Fitting a nanobody to a plasmid maintenance system killer protein

The site on this plasmid maintenance system killer protein, from the Terrabacteria group, posed a mixed chemical problem. Its helices presented aromatic and aliphatic side chains close to acidic and basic ones, with polar loops alongside. A binder had to cover the greasy parts without depriving the polar groups of partners. Every structure and effect described here came from computational prediction, and none was measured.

Target sequence: MRFKDRDIEAFWLDSSRFIPRRVPPELRRSLFRKLQMLDAAEASGSLNDLRVPPSNRLERLSGDRAGCYSIRVNRQWRLCFLWTKHGIEGVELVDYH

Starting nanobody: QVQLQESGGGLVQAGGSLRLSCAASGRTDGTVYMGWFRQAPGTEREFVAAIRVALGFTYYADSVKGRFTISIDKAKNTVYLQMNSLKPEDTAVYYCAAARREGSSGGYRYWGQGTQVTVSS

In silico complex, binder last:
Amino acid sequence: MRFKDRDIEAFWLDSSRFIPRRVPPELRRSLFRKLQMLDAAEASGSLNDLRVPPSNRLERLSGDRAGCYSIRVNRQWRLCFLWTKHGIEGVELVDYH
Amino acid sequence: QVQLQESGGGLVQAGGSLRLSCAASGRTDGTVYMGWFRQAPGTEREFVAAIRVALGFTYYADSVKGRFTISIDKAKNTVYLQMNSLKPEDTAVYYCAAARREGSSGGYRYWGQGTQVTVSS
Repeated sequence: MRFKDRDIEAFWLDSSRFIPRRVPPELRRSLFRKLQMLDAAEASGSLNDLRVPPSNRLERLSGDRAGCYSIRVNRQWRLCFLWTKHGIEGVELVDYH
Repeated sequence: QVQLQESGGGLVQAGGSLRLSCAASGRTDGTVYMGWFRQAPGTEREFVAAIRVALGFTYYADSVKGRFTISIDKAKNTVYLQMNSLKPEDTAVYYCAAARREGSSGGYRYWGQGTQVTVSS
């Protein structure tokens, strides 16, 4: 998968050394697990795999992010991404308050 | 269990090239990522490059983009790092690493013993 956020890409590629400063330490494991779910869905070619667990709350976005999807990391943070014929693109960690 | 063996390190002048190899053996089915890390004396191990094995996506640290190329020969279970335009700051021990699909476990679980790369000015 390809990333919009360089800090999230670095975390994905080297989670033992790099932790995004904007991510609270208690969310590190959850964030990594959600990235693993995106990676697995890309490999299987099935966006609907992301409906499990239901807490992902997979949704298609509108407005400025029309055409993107999101899954929740927690009540505040989401991973947003494009589902394309070339795989998952534009992976971004977004603060939704 | 996955075993990783690096080769191809050595001494080279600045501006030169080297190609590192990493042969994987053992239970290589289910390996998702393979990559390269490096460590210079007195520093922490840092990410260099990775490849998503099945999909062929490649990833590079900013410090090596445009100079280093990661590739894989799936038939040989071997990953290569082509290092061009080498600089003295590329001097380090280079480690091959692998991540398997293991549920909620993160990071690279399998590591080679390393190969020394020395770039002289």

Residues were numbered sequentially along each chain, not by an antibody scheme. In the starting model, the binder's Tyr33 in CDR1 met target Trp12 and Asp39. From CDR2, Arg52 paired with target Asp39, Leu55 and Phe57 lay against Glu42, and Tyr59 reached Met1 and Leu13. Framework residues Phe37, Phe47, Glu44 and Asp62 met target Asp14, Leu13, Arg17 and Arg6, respectively. Each candidate was built on and compared with the reference, the best design up to that point, which at first was the starting nanobody.

Phenylalanine in place of the binder's Tyr33 left a weaker predicted binder. The tyrosine had packed against target Trp12 and Asp39 and hydrogen-bonded to them. The candidate could not be placed reliably on the target, but since the replacement removed only a hydroxyl, the loss of that group's bonding was the likely cause.

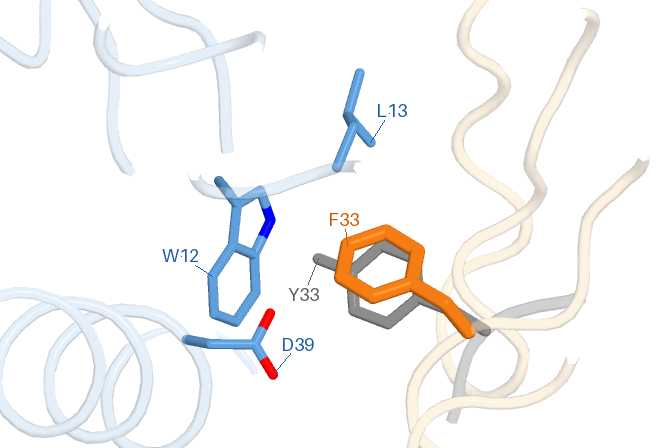
Phenylalanine in place of Tyr33 near target Trp12, Leu13 and Asp39, with the old side chain gray, the new one orange and target residues blue. Throughout, dashed lines are the polar contacts of just the one model drawn; the text goes by what most predictions agree on, which may be fewer bonds.

With alanine in place of Gly106 in CDR3, predicted binding was looser than for the reference. The glycine had only grazed target Phe32 and Gln36, and the candidate's position was uncertain. An added methyl can crowd a loop or restrict its backbone, though the contacts did not establish either.

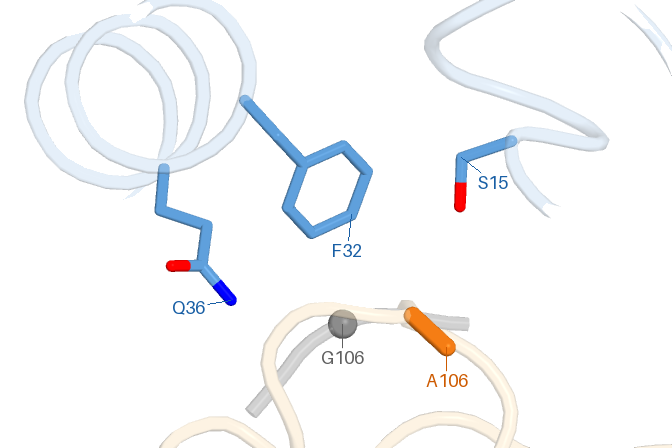
Alanine in place of Gly106, near target Ser15, Phe32 and Gln36.

In the candidate with asparagine in place of Phe57, arginine in place of Tyr59 and phenylalanine in place of Tyr108, the predicted interaction was probably weakened. Phe57 had rested on target Glu42, Tyr59 had bonded to the Met1 backbone and covered Leu13, and Tyr108 in CDR3 had brushed Leu13. No dependable arrangement emerged. Giving up aromatic surface in CDR2 may have hurt, but the replacements could not be judged separately.

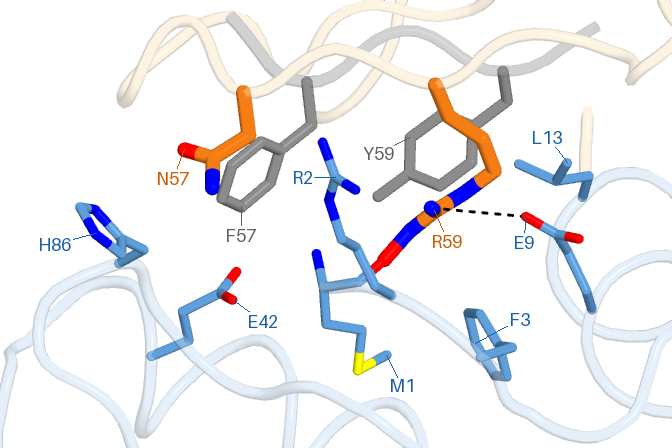
Arginine in place of Tyr59 and asparagine in place of Phe57, near target Met1, Glu9, Leu13 and Glu42.

Proline in place of Gly107 in CDR3 made for a weaker binder in the prediction. The glycine had made only glancing contact with target Ser15 and Phe32, and the model did not settle on a binding mode for the candidate. Proline constrains the backbone and removes its amide hydrogen, either of which might have disturbed the loop.

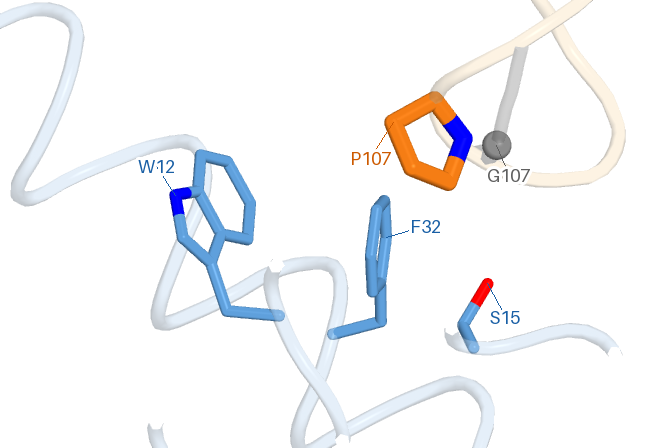
Proline in place of Gly107, laid onto the earlier design's pose, near target Trp12, Ser15 and Phe32.

For alanine in place of Gly107, the modelled binding was looser than the reference's. The faint contact with target Ser15 and Phe32 again gave way to an uncertain placement. A methyl may have cost the loop some freedom while offering too little surface in return.

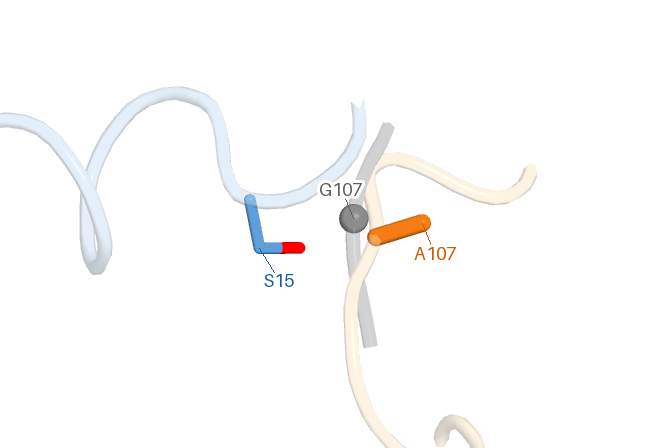
Alanine in place of Gly107, near target Ser15.

With histidine in place of Phe57, phenylalanine in place of Ser105 and phenylalanine in place of Gly107, the computed interaction was strengthened, and this candidate became the reference. Position 57 traded packing on target Glu42 for a hydrogen bond to the Met1 backbone. In CDR3, where Ser105 had skimmed target Phe32 and Gln36, Phe105 lay against Arg29, while Phe107 packed on Trp12 and Phe32. Large rings plausibly covered surface that the small residues had left open, although no replacement could be credited alone. Glycine was evidently not indispensable at 107.

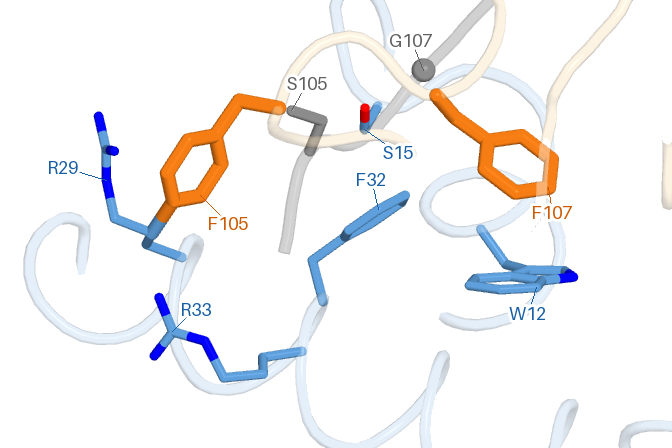
Phenylalanines in place of Ser105 and Gly107, near target Trp12, Ser15, Arg29 and Phe32.

Phenylalanine in place of Leu55 in CDR2 left a much weaker predicted binder. The leucine had sat against target Glu42, whereas the candidate found no convincing position. A broad, rigid ring may have fitted this stretch of helix less well than a smaller aliphatic side chain.

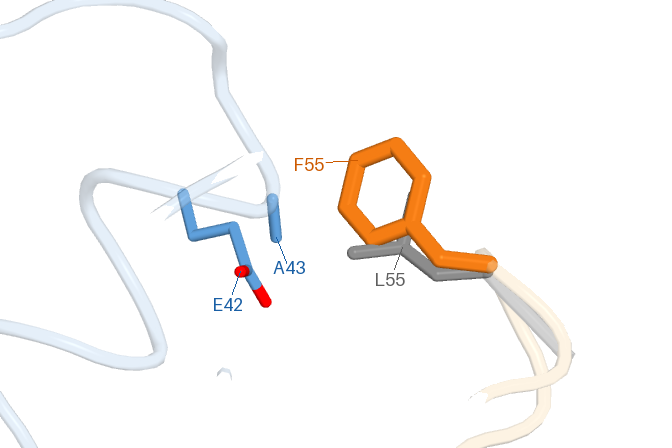
Phenylalanine in place of Leu55, near target Glu42 and Ala43.

With lysine in place of Arg52, tyrosine in place of Leu55 and phenylalanine in place of Tyr59, binding was expected to be far looser than for the reference. Arg52 had packed on target Asp39, formed a salt bridge with it and bonded to its backbone. Leu55 had met Glu42, and Tyr59 had held Met1 and Leu13. The new contacts could not be read with confidence. Lysine kept the charge but lacked arginine's spread of hydrogen-bond donors, position 55 gained a ring, and position 59 lost its hydroxyl, so any of them could have contributed.

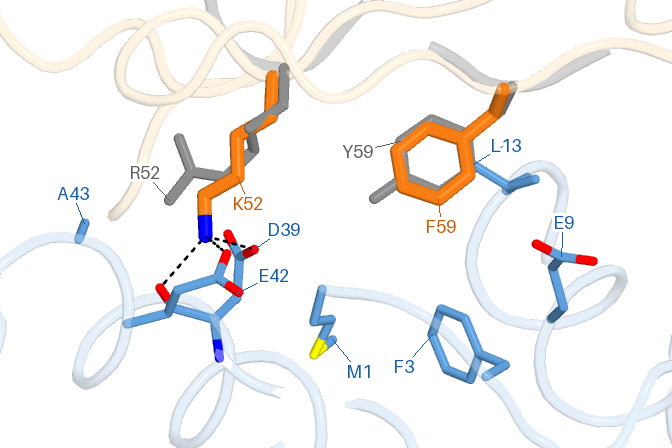
Phenylalanine in place of Tyr59 and lysine in place of Arg52, near target Met1, Leu13, Asp39 and Glu42.

In the candidate with arginine in place of Ala99 in CDR3, the predicted interaction was strengthened, making it the new reference. The alanine had no lasting contact with the target, but the arginine hydrogen-bonded to the backbone of Trp12. The binder's Tyr108 also gained a bond to the backbone of target Leu13, while Phe107 lost its packing on Trp12 and Phe32. Backbone carbonyls near the end of a helix often lack partners, so a long, positively charged donor plausibly suited this spot well enough to outweigh the lost packing.

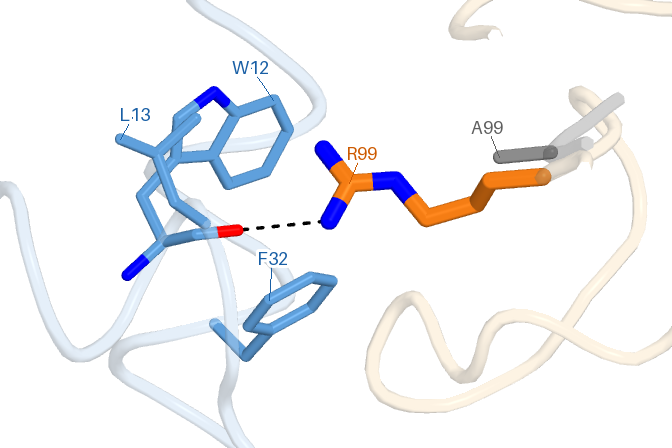
Arginine in place of Ala99, near target Trp12, Leu13 and Phe32.

Tyrosine in place of Leu55, glutamine in place of Arg99 and phenylalanine in place of Tyr108 together left a far weaker binder in the model. Leu55 had been lying on target Glu42 and Ala43, with Arg99 and Tyr108 bonded to the backbone at Trp12 and Leu13. The candidate could not be docked with any certainty. It had altered the donors to that backbone and put a ring at 55, and these effects could not be disentangled.

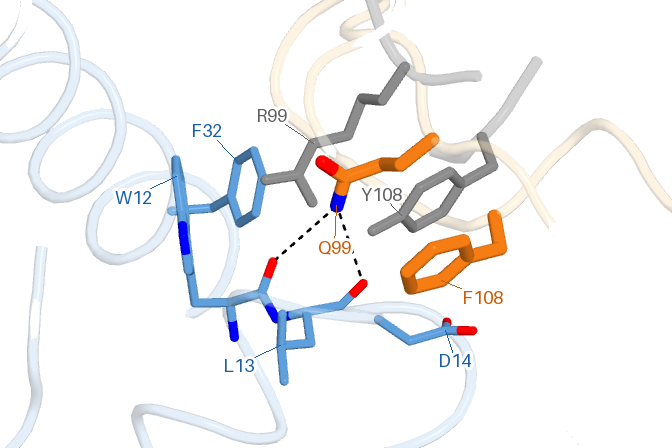
Glutamine in place of Arg99 and phenylalanine in place of Tyr108, near target Trp12, Leu13 and Asp14.

For glutamine in place of Tyr33, isoleucine in place of Leu55 and phenylalanine in place of Gly106, predicted binding was much looser than the reference's. The original residues had respectively gripped target Trp12 and Asp39, rested on Glu42 and Ala43, and grazed Ser15 and Phe32. No trustworthy complex resulted. Removing the ring at 33 was a plausible cause, but so were the altered branching at 55 and the bulk at 106.

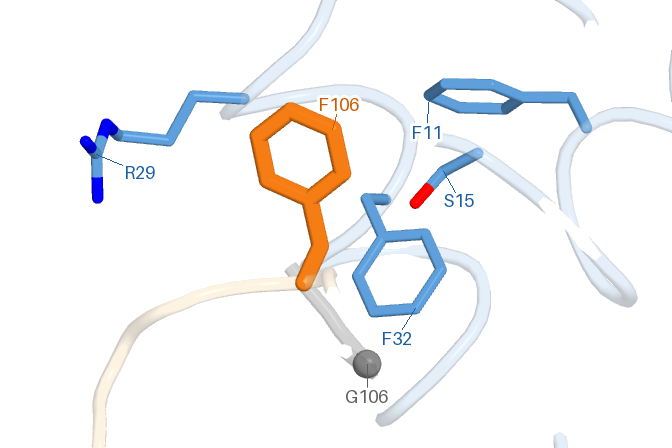
Phenylalanine in place of Gly106, near target Phe11, Ser15, Arg29 and Phe32.

When phenylalanine in place of Tyr33 was tried on this reference, the computed interaction was weakened. This time the contacts were legible: the ring still packed on target Trp12, but the hydrogen bonds to Trp12 and Asp39 were gone, as was the packing on Asp39. That supported a role for the hydroxyl in tying these residues to the binder.

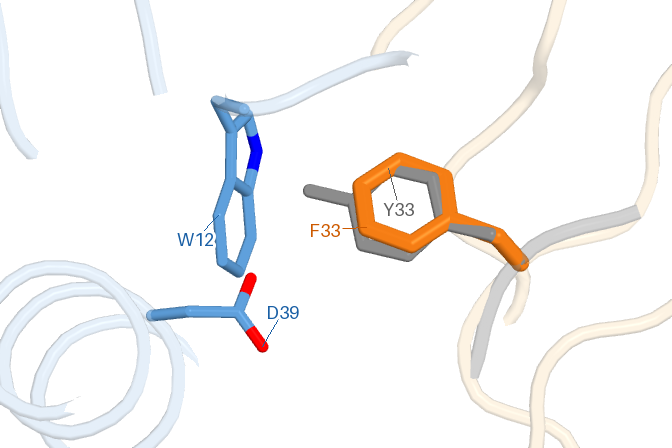
Phenylalanine in place of Tyr33, near target Trp12 and Asp39.

Alanine in place of Arg99, threonine in place of Phe105 and glycine in place of Phe107 left a much weaker predicted binder. Position 99 lost its bond to the target's Trp12 backbone. Phe105 had packed on target Arg29 and Phe32 and bonded through its own backbone to Ser15, whereas threonine only skimmed Phe32. Phe107 had lain on Ser16, and glycine merely brushed Ser15. The large CDR3 side chains appeared to matter as a group, with their individual shares unknown.

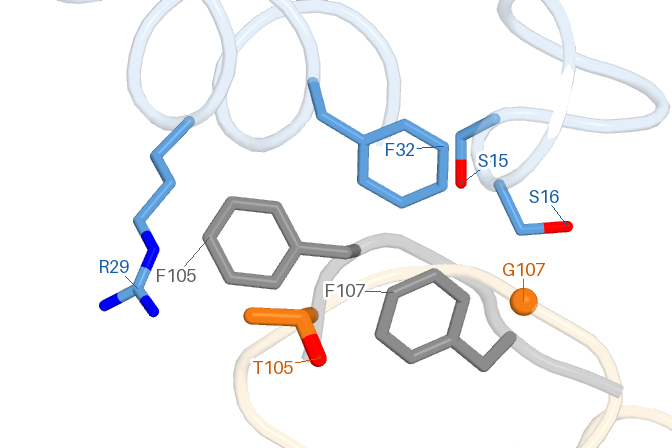
Threonine in place of Phe105 and glycine in place of Phe107, near target Ser15, Ser16, Arg29 and Phe32.

With threonine in place of Val32 in CDR1, predicted binding was tighter than for the reference, and the replacement was carried forward. Neither residue made persistent contact with the target, so the contacts did not explain the gain. Exchanging a methyl for a hydroxyl might have influenced the loop beside the binder's Tyr33, but that was conjecture.

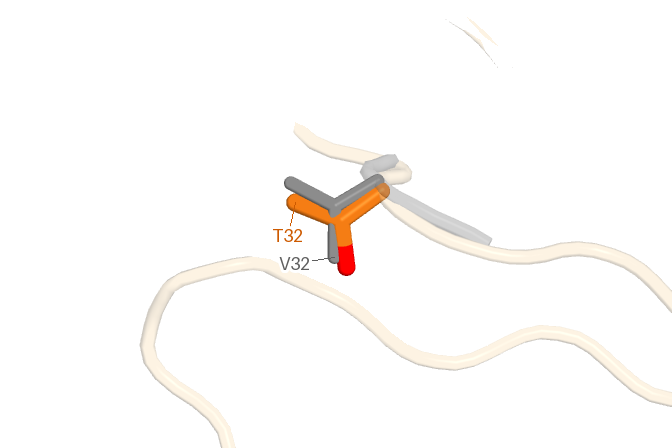
Threonine in place of Val32, with no target residue close enough to be drawn.

In the candidate with phenylalanine in place of Leu55, now alongside Thr32, the modelled interaction was greatly weakened. The leucine had packed on target Glu42, and the ring packed on both Glu42 and Ala43. The wider contact did not account for the loss, though a poorer match of shape remained possible.

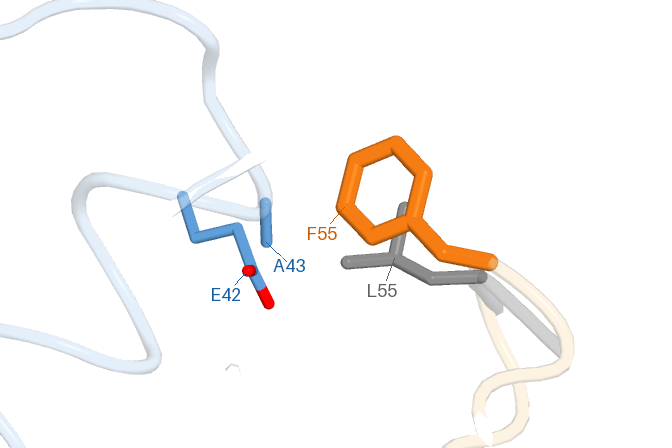
Phenylalanine in place of Leu55, near target Glu42 and Ala43.

Phenylalanine in place of Tyr33, on the same reference, left a far weaker predicted binder. Once more the ring kept only its packing on target Trp12, losing the hydrogen bonding and its hold on Asp39. The improvements elsewhere had apparently not made the hydroxyl dispensable.

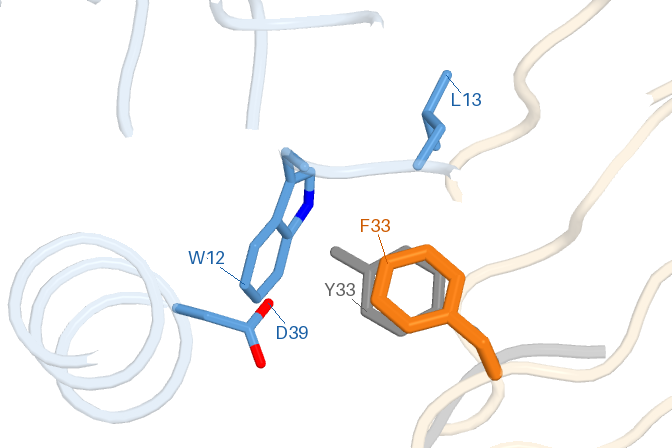
Phenylalanine in place of Tyr33, near target Trp12, Leu13 and Asp39.

With isoleucine in place of Thr31, asparagine in place of Arg52 and phenylalanine in place of Leu55, binding was expected to be looser than the reference's. Position 31 in CDR1 had no stable target contact before or after. Asn52 lost the salt bridge to target Asp39 and only grazed Asp39 and Glu42, while Phe55 spread from Glu42 to His86 and Gly87. Elsewhere, the binder's His57 gained packing on Met1 and a bond to the His86 backbone, Tyr59 gained packing on Glu9, and Phe105 left Phe11. These additions may have failed to repay the lost charge pair, although the ring at 55 was also suspect.

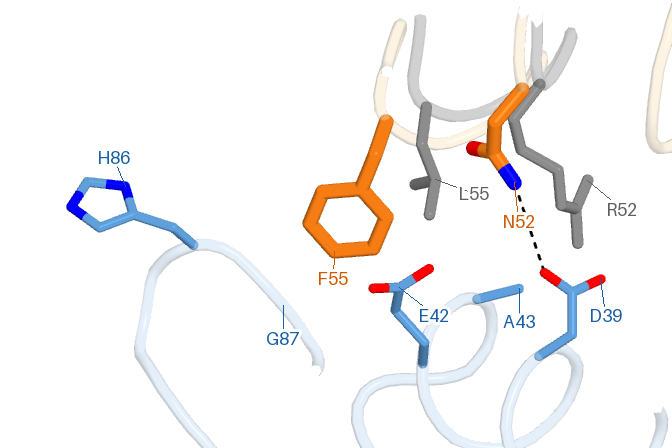
Phenylalanine in place of Leu55 and asparagine in place of Arg52, near target Asp39, Glu42, Ala43, His86 and Gly87.

In the candidate with methionine in place of Tyr59, the predicted interaction was greatly weakened. Methionine preserved the packing on target Leu13 but lost the hydrogen bond to the Met1 backbone. Hydrophobic contact alone seemed insufficient where tyrosine had offered both a rigid ring and a donor at its tip.

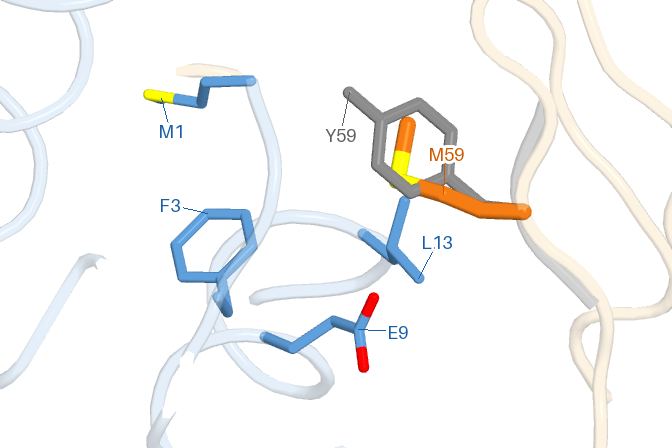
Methionine in place of Tyr59, near target Met1, Phe3, Glu9 and Leu13.

Asparagine in place of Arg99 left a much weaker binder by prediction. The bond to the target's Trp12 backbone disappeared with no steady contact to replace it, and the binder's Phe107 came away from target Ser16. Asparagine can donate hydrogen bonds, so the likely deficit was reach, charge or both.

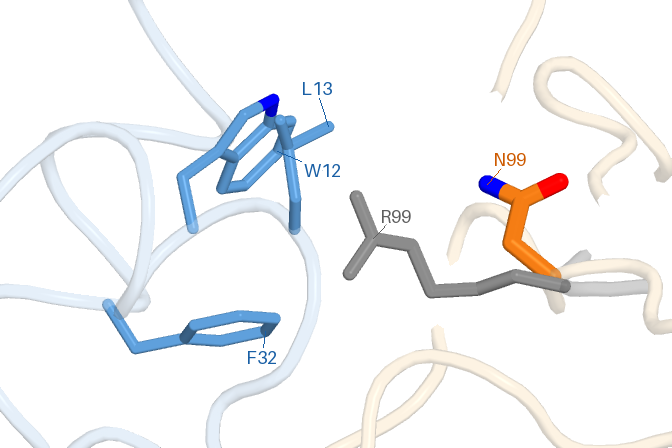
Asparagine in place of Arg99, near target Trp12, Leu13 and Phe32.

The best design overall carried threonine in place of Val32, histidine in place of Phe57, arginine in place of Ala99, and phenylalanines in place of Ser105 and Gly107. It was predicted to bind far better than the starting nanobody, with moderate confidence in the modelled interface.

Final nanobody: QVQLQESGGGLVQAGGSLRLSCAASGRTDGTTYMGWFRQAPGTEREFVAAIRVALGHTYYADSVKGRFTISIDKAKNTVYLQMNSLKPEDTAVYYCAARRREGSFGFYRYWGQGTQVTVSS

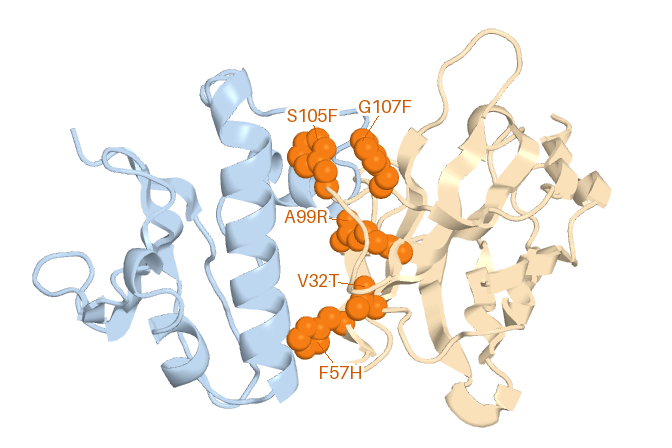
The whole final complex, with the target pale blue, the binder pale orange and the side chains that differ from the start as orange spheres.

For this target, the predictions favored side chains that combined packing with a well-placed hydrogen bond. The clearest cases were the binder's Tyr33, against target Trp12 and Asp39, and Tyr59, against Leu13 and the Met1 backbone. Position 99 favored a long, positive donor to the Trp12 backbone, and position 55 favored leucine over phenylalanine beside Glu42. Thr32 was preferred to valine for reasons the contacts left open.

Other preferences rested on combined replacements. These were Arg52 paired with target Asp39, His57 and Tyr108 bonded to the backbone at Met1 and Leu13, Phe107 on Ser16, and Phe105 among Phe11, Ser15, Arg28, Arg29 and Phe32. The framework's part went untested: Phe37 and Phe47 packed on target Asp14 and Leu13, Glu44 and Arg45 formed salt bridges with Arg17 and Asp14, and Lys65 sat near the like charge of Arg6.

The predictions argued against removing the hydroxyl at 33, giving up tyrosine at 59, shortening the side chain at 99 or putting a ring at 55. On the starting loop, they also disfavored alanine at 106 and alanine or proline at 107. Overall, they favored aromatic cover from CDR3 together with polar partners for Asp39 and the target's exposed backbone.